Target, a component of the KEOPS complex (possibly a single domain of it): MILTEGHLIDTDTSSFLENLTRIATEQECVIQSFDARYIAGKSHLTLATEYSKRAFKRGDSIAKDPAIELLLYASGRRQINRAMEMCITPKTTDVVIAIYGEKETISSDLLQELILPFDVINPTKNLELLCTFFDITKQELEVSSADIESLVLERVALLNLSK

Starting design, a minibinder of 79 residues: DDRRRRRRRRDREEEDEEAKELIKLFRKAADGKDWKSGFLIFQIIYMQFKDDEDFEELLEEFFDLFEEFFEDDAADDDD

The site spans several target helices and loops. Helix 2 of the binder lies across the target's L17, T21 and M84, helix 3 covers the target's I68 and I80, and the end of helix 3 and the following loop make backbone hydrogen bonds to the target's K64 and I62.

All structures and outcomes here are computed with a structural model and have not been verified by measurement. Each candidate carries a few replacements, always in the binder, and is compared with the template, the best design up to that point.

## Candidate 1: K50H/F69Y/F70I

The predicted effect of K50H/F69Y/F70I on binding is negative. In the template, K50 rests on the target's T89, while F69 and F70 hydrogen-bond to the target's K64 through the backbone. The candidate has no reliable placement on the target, so its contacts cannot be compared, and the starting design remains the template.

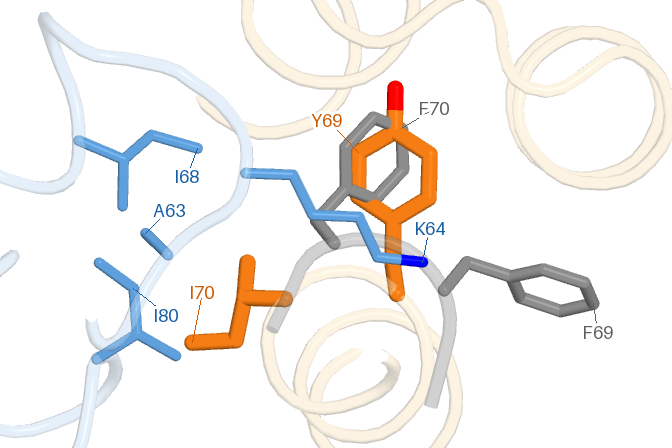
F70I and F69Y near the target's A63, K64, I68 and I80, with old side chains in gray, new ones in orange and target residues in blue. Each close-up shows one of several predicted models, with close polar atoms joined by dashes; a bond that most other predictions lack is treated as absent in the text.

## Candidate 2: K50H/F69Y

In simulations of the complex, the K50H/F69Y variant is predicted to bind more favorably than the template, and takes its place. H50 and Y69 keep their predecessors' contacts with the target's T89 and K64, and the binder's F70 now packs against the target's I68. Candidate 1 differs only by F70I, which isolates that replacement as harmful. Branched isoleucine probably neither reaches as far as the ring nor suits the end of the helix as well.

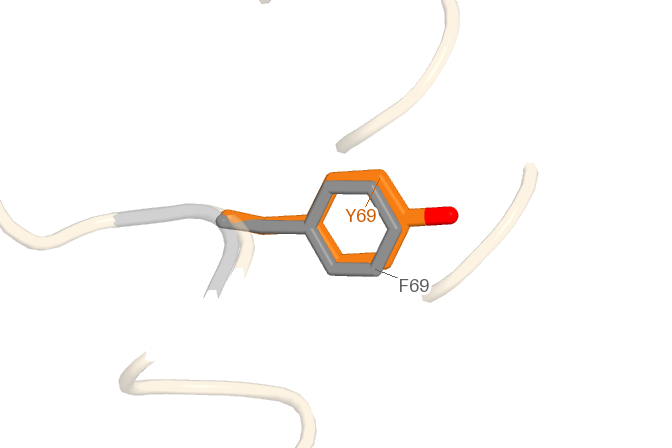
F69Y, with no target residue close enough to be drawn.

## Candidate 3: K36L/F42P/F66D

In the K36L/F42P/F66D variant, the bond with the target is expected to be much weaker than in the template. No dependable pose emerges, and each replacement is suspect. Leucine cannot keep K36's salt bridge to the target's D65. Proline tends to break a helix, here where F42 covers the target's I80 and M84. Aspartate brings charge to where F66 meets the target's nonpolar I68 and I80.

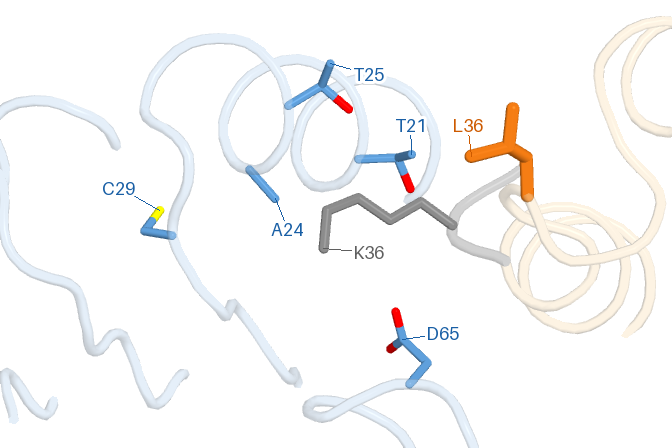
K36L with the variant laid onto the earlier design's pose, near the target's T21, A24, T25 and D65.

## Candidate 4: F39W/Q43F

In this model, F39W/Q43F appears to leave the binder far worse at binding the target. In the template, F39 touches the target's I68 and M84, and Q43, one helical turn along, touches the target's L17 and M84. The candidate's position is uncertain, but enlarging both neighbors plausibly overfills this space.

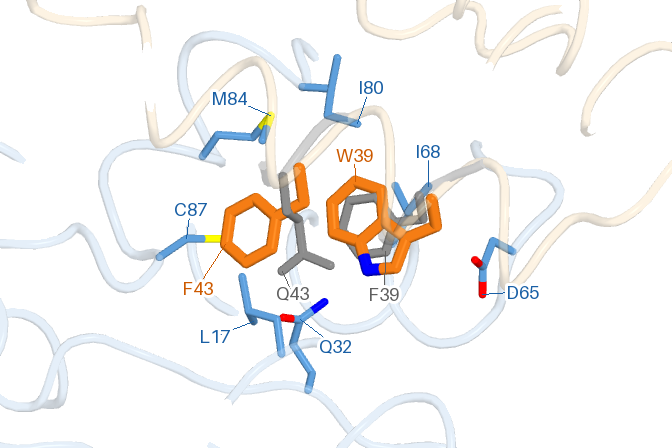
F39W and Q43F among the target's L17, Q32, I68, I80 and M84.

## Candidate 5: L40V/A74H

The binder bearing L40V/A74H is predicted to underperform the template. L40 lies against the target's L17, E18 and T21, whereas A74 has no lasting contact. With no clear pose to inspect, the likelier cause is valine, which is shorter than leucine and less favorable in a helix.

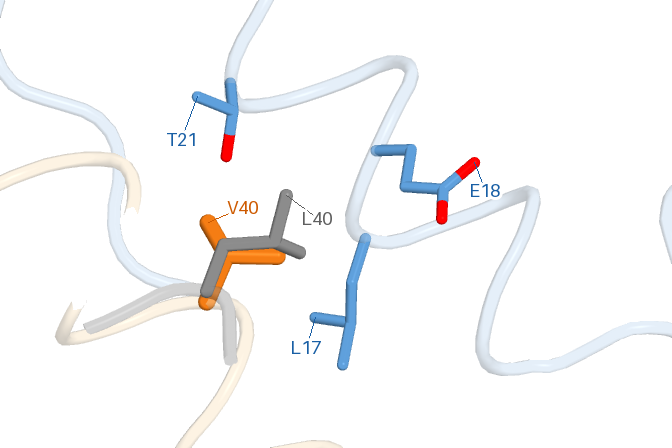
L40V beside the target's L17, E18 and T21.

## Candidate 6: K36W/Q43M

The computed effect of K36W/Q43M on binding is strongly negative. The model cannot place this binder with confidence. Tryptophan removes the charge that pairs K36 with the target's D65, and methionine removes the polar tip of Q43 beside the target's L17 and M84. Either loss could matter.

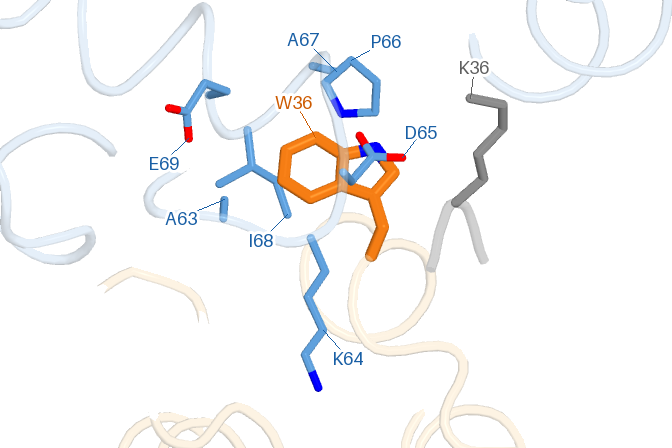
K36W with the variant laid onto the earlier design's pose, near the target's K64, D65, A67 and I68.

## Candidate 7: Y46A/A75M

In simulations, the Y46A/A75M variant is predicted to bind far less favorably than the template. The ring of Y46 normally covers the target's M84, and A75 only grazes the target's D60, S61, I62 and R78. No settled pose results. Alanine probably leaves M84 exposed, though the bulkier M75 may also interfere.

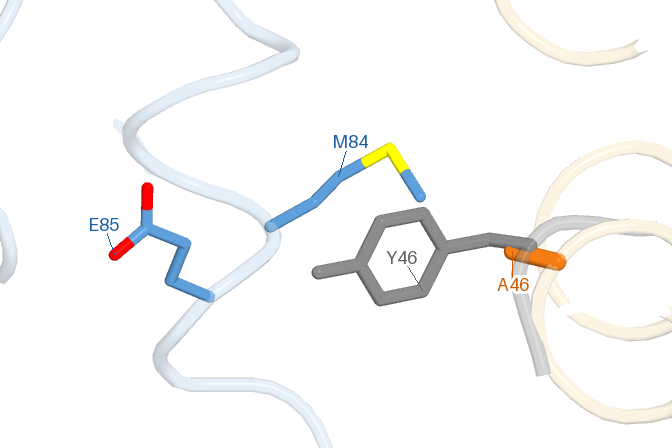
Y46A next to the target's M84 and E85.

## Candidate 8: F39W/Q43I

In the F39W/Q43I variant, the modelled bond with the target is much weaker than in the template. As in candidate 4, there is no trustworthy pose. A smaller partner at 43 does not rescue W39, which suggests that tryptophan is too large beside the target's I68 and M84. However, both candidates also lose Q43, so the causes cannot be separated.

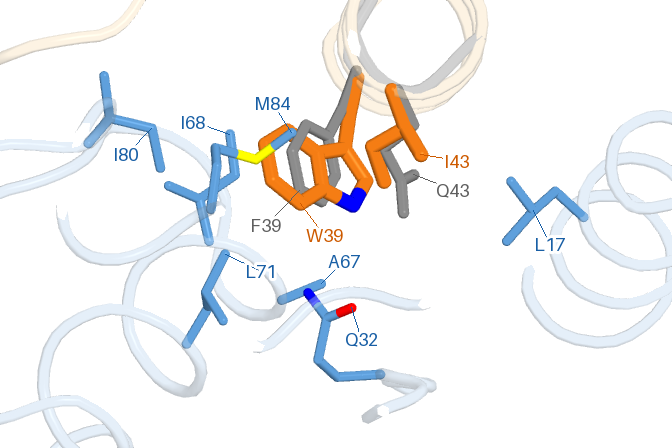
F39W and Q43I among the target's L17, Q32, A67, I68 and M84.

## Candidate 9: L40I/E71D

In this model, L40I/E71D appears to leave the binder much worse at binding. Both replacements look conservative, yet the binder finds no consistent position. E71 only brushes the target's I62, A63, K64 and R78, so it has little contact to lose. Isoleucine, like valine, branches close to the backbone and may fit the target's L17, E18 and T21 less well than L40 does.

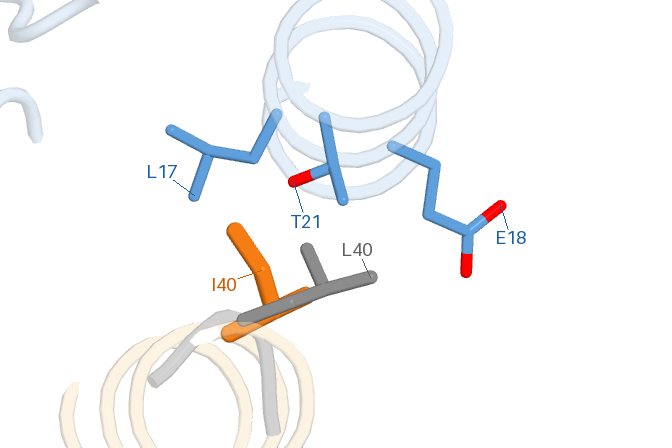
L40I beside the target's L17, E18 and T21.

## Candidate 10: F63W/E71P

The binder bearing F63W/E71P is expected to underperform the template. W63 keeps the contacts of F63 with the target's I80 and N81, and P71 rests on the target's A63. The backbone bonds to the target's K64 shift, however, from the binder's Y69 and F70 to its E68 and Y69, perhaps because proline constrains the loop. The binder's Q48 gains a hydrogen bond to the target's S14, while Q43 leaves the target's M84.

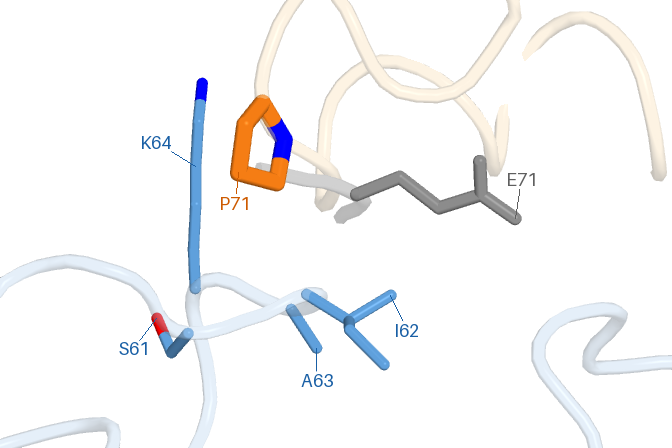
E71P with the old binder laid onto the new pose, beside the target's S61, I62, A63 and K64.

## Candidate 11: D2Y/M47A

The predicted effect of D2Y/M47A on binding is positive, and this candidate becomes the template. Position 2 has no stable contact before or after. M47 presses on the target's T13, S14, L17, I88, T89 and P90, whereas A47 only skims that patch.

Elsewhere, the binder's I44 reaches the target's S14, Q43 hydrogen-bonds to the target's Q32, and F39 exchanges the target's M84 for Q32. Methionine may have been propping helix 2 away from the surface, although a contribution from D2Y cannot be excluded.

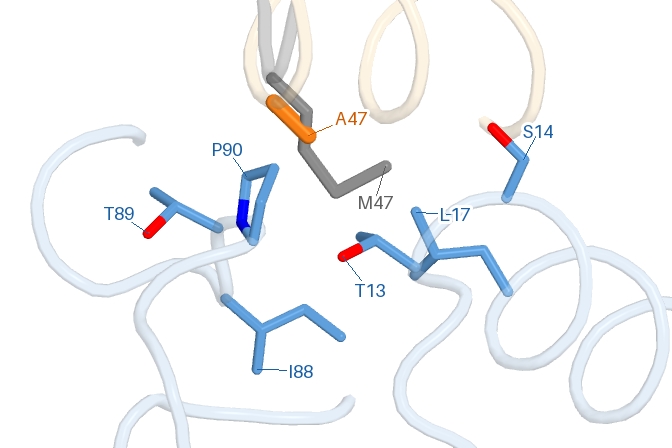
M47A facing the target's T13, S14, L17, I88, T89 and P90.

## Candidate 12: F39Y/I44V

In simulations, the F39Y/I44V variant is expected to bind much less favorably than the template. Y39 keeps the packing against the target's Q32, A67 and I68 and adds a hydrogen bond to Q32, while V44 still touches the target's S14. But the binder's Q43 loses its own bond to Q32, and K36 and F70 lose the target's A24 and I68, respectively. The added hydroxyl may crowd a space that suits phenylalanine, or the shorter valine may unsettle the helix.

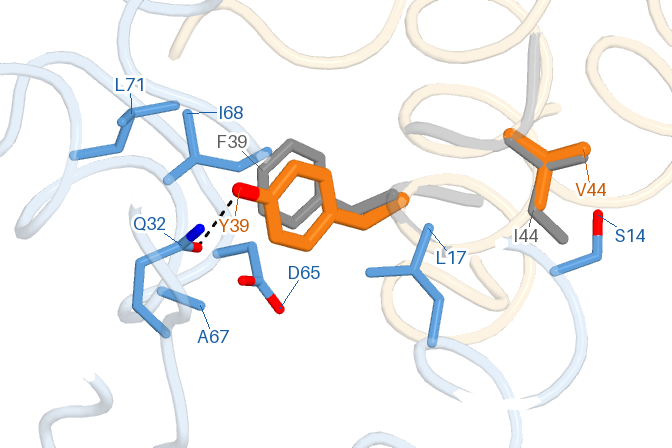
F39Y and I44V with the target's S14, Q32, A67 and I68.

## Candidate 13: W35D/F66V/D72G

In the W35D/F66V/D72G variant, the bond with the target is predicted to be far weaker than in the template. No reliable pose remains. Aspartate replaces the ring lying on the target's K64 and D65, and may repel D65. Valine offers less cover for the target's I68 and I80, and glycine could loosen the backbone that bonds to the target's I62.

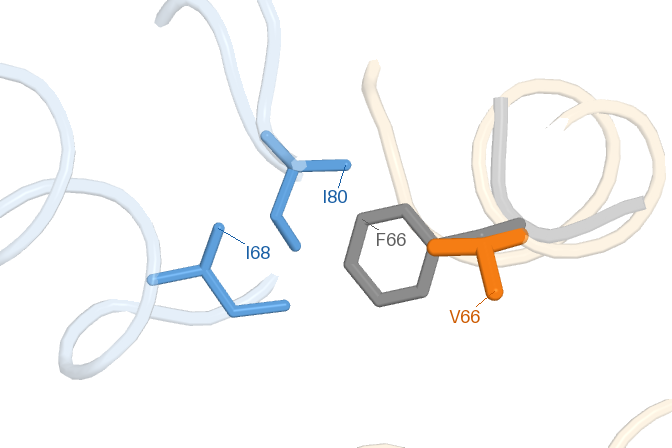
F66V beside the target's I68 and I80.

## Candidate 14: L40P/H50N/F63L

In this model, L40P/H50N/F63L appears to leave the binder far worse at binding. Its placement is unresolved. Proline probably distorts helix 2 where L40 meets the target's L17, E18 and T21. The other replacements remove the rings of H50, on the target's T89, and F63, on the target's I80 and N81.

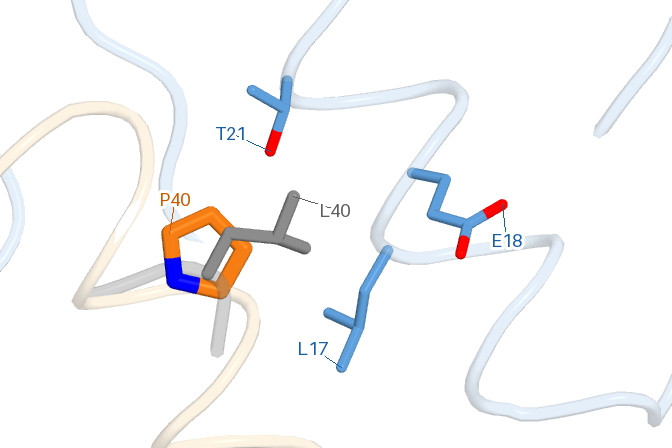
L40P beside the target's L17, E18 and T21.

## Candidate 15: I44H/F63M/F66M

The binder bearing I44H/F63M/F66M is predicted to fall far short of the template. F63 and F66 together cover the target's I68, I80 and N81, and I44 touches the target's S14. Without a credible pose, one can only infer that flexible methionines substitute poorly for flat rings, or that histidine fits badly at 44.

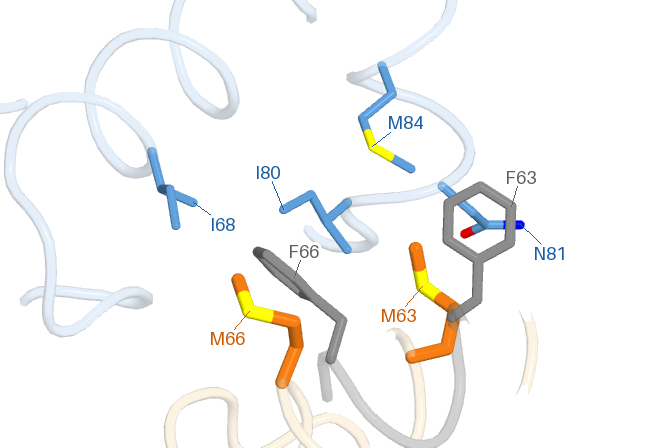
F63M and F66M near the target's I68, I80, N81 and M84.

## Candidate 16: W35N/F66V

The computed effect of W35N/F66V on binding is strongly negative. Each smaller side chain keeps only part of its predecessor's footprint: N35 touches the target's D65 but not K64, and V66 touches the target's I80 but not I68. The binder's K36 also leaves the target's A24, and Q43 loses its bond to the target's Q32. A new hydrogen bond from the binder's E71 to the backbone of I80 evidently does not compensate.

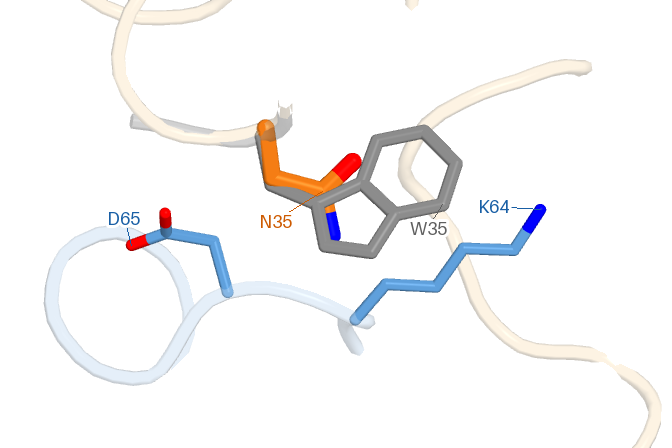
W35N next to the target's K64 and D65.

## Candidate 17: R3A/E71F/D77L

In simulations, the R3A/E71F/D77L variant is predicted to bind more favorably than the template, which it replaces. Where E71 made only glancing contact, F71 packs against the target's I62, A63, L72 and I80, a nonpolar patch well suited to a ring. The binder's E67 gains a hydrogen bond to the backbone of I80, although Q43 loses its bond to the target's Q32. Positions 3 and 77 have no steady contact in either design, so E71F is the likeliest source of the gain, though it is not tested alone.

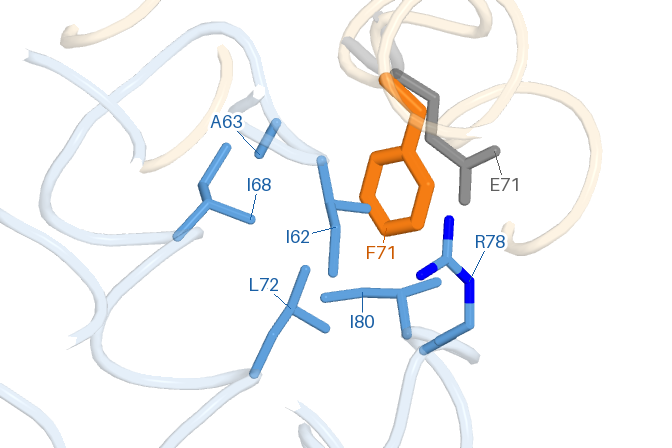
E71F among the target's I62, A63, I68, L72, R78 and I80.

## Candidate 18: Y69F/F71V

In the Y69F/F71V variant, the bond with the target is expected to be weaker than in the template, which is retained. V71 reaches only the target's I62, suggesting that valine is too small for this patch. F69 loses the backbone bond to the target's K64, and the binder's E67 loses its bond to the target's I80. Q43 regains its hydrogen bond to the target's Q32, which apparently is not enough to offset these losses.

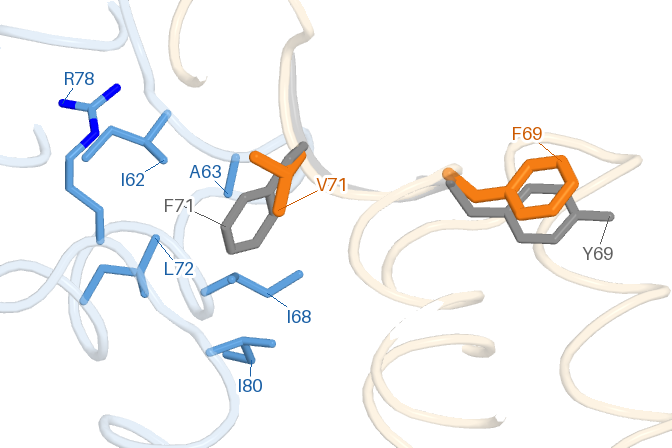
F71V and Y69F with the target's I62, A63, L72 and I80.

## The final design and the target's preferences

The best design overall is candidate 17, carrying D2Y/R3A/M47A/K50H/F69Y/E71F/D77L. It is predicted to bind far better than the starting design, and its modelled interface is confident.

Final sequence: DYARRRRRRRDREEEDEEAKELIKLFRKAADGKDWKSGFLIFQIIYAQFHDDEDFEELLEEFFDLFEEYFFDDAADLDD

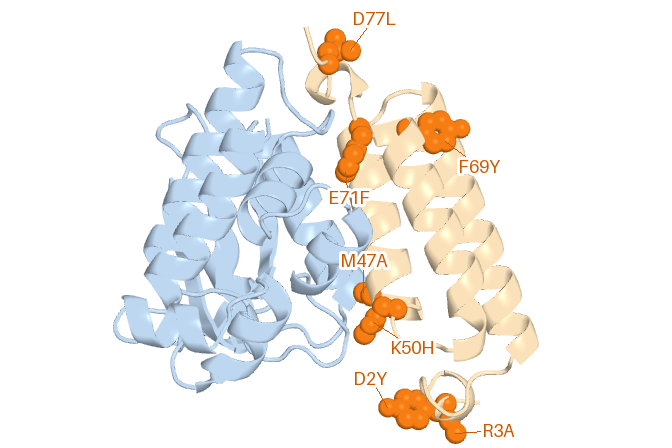
The whole final complex, with the target in pale blue, the binder in pale orange and side chains that differ from the start as orange spheres.

The predictions favor broad aromatic cover of the target's nonpolar surface. The binder's F63, F66, F70 and F71 cover the target's I62, I68, L72 and I80, while F42 and Y46 cover the target's M84, and W35 lies on the target's K64 and D65. The binder's Y69, F70 and D72 hold the target's I62–K64 loop through backbone hydrogen bonds, and E67 bonds to the backbone of the target's I80.

Along helix 2, fit appears to count for more than bulk. The predictions favor phenylalanine at 39, leucine at 40 against the target's L17 and T21, polar side chains at 36 and 43, and a small residue at 47. Just beyond the helix, the binder's H50 rests on the target's T89, and D51 forms a salt bridge with the target's K91.

Most replacements come in groups, so the clearest single warning is against isoleucine at 70. The predictions also argue against shrinking the interface rings, enlarging F39, placing valine or isoleucine at 40, and putting proline in helix 2 or at 71, or an acidic side chain against the target's nonpolar patch around I68 and I80.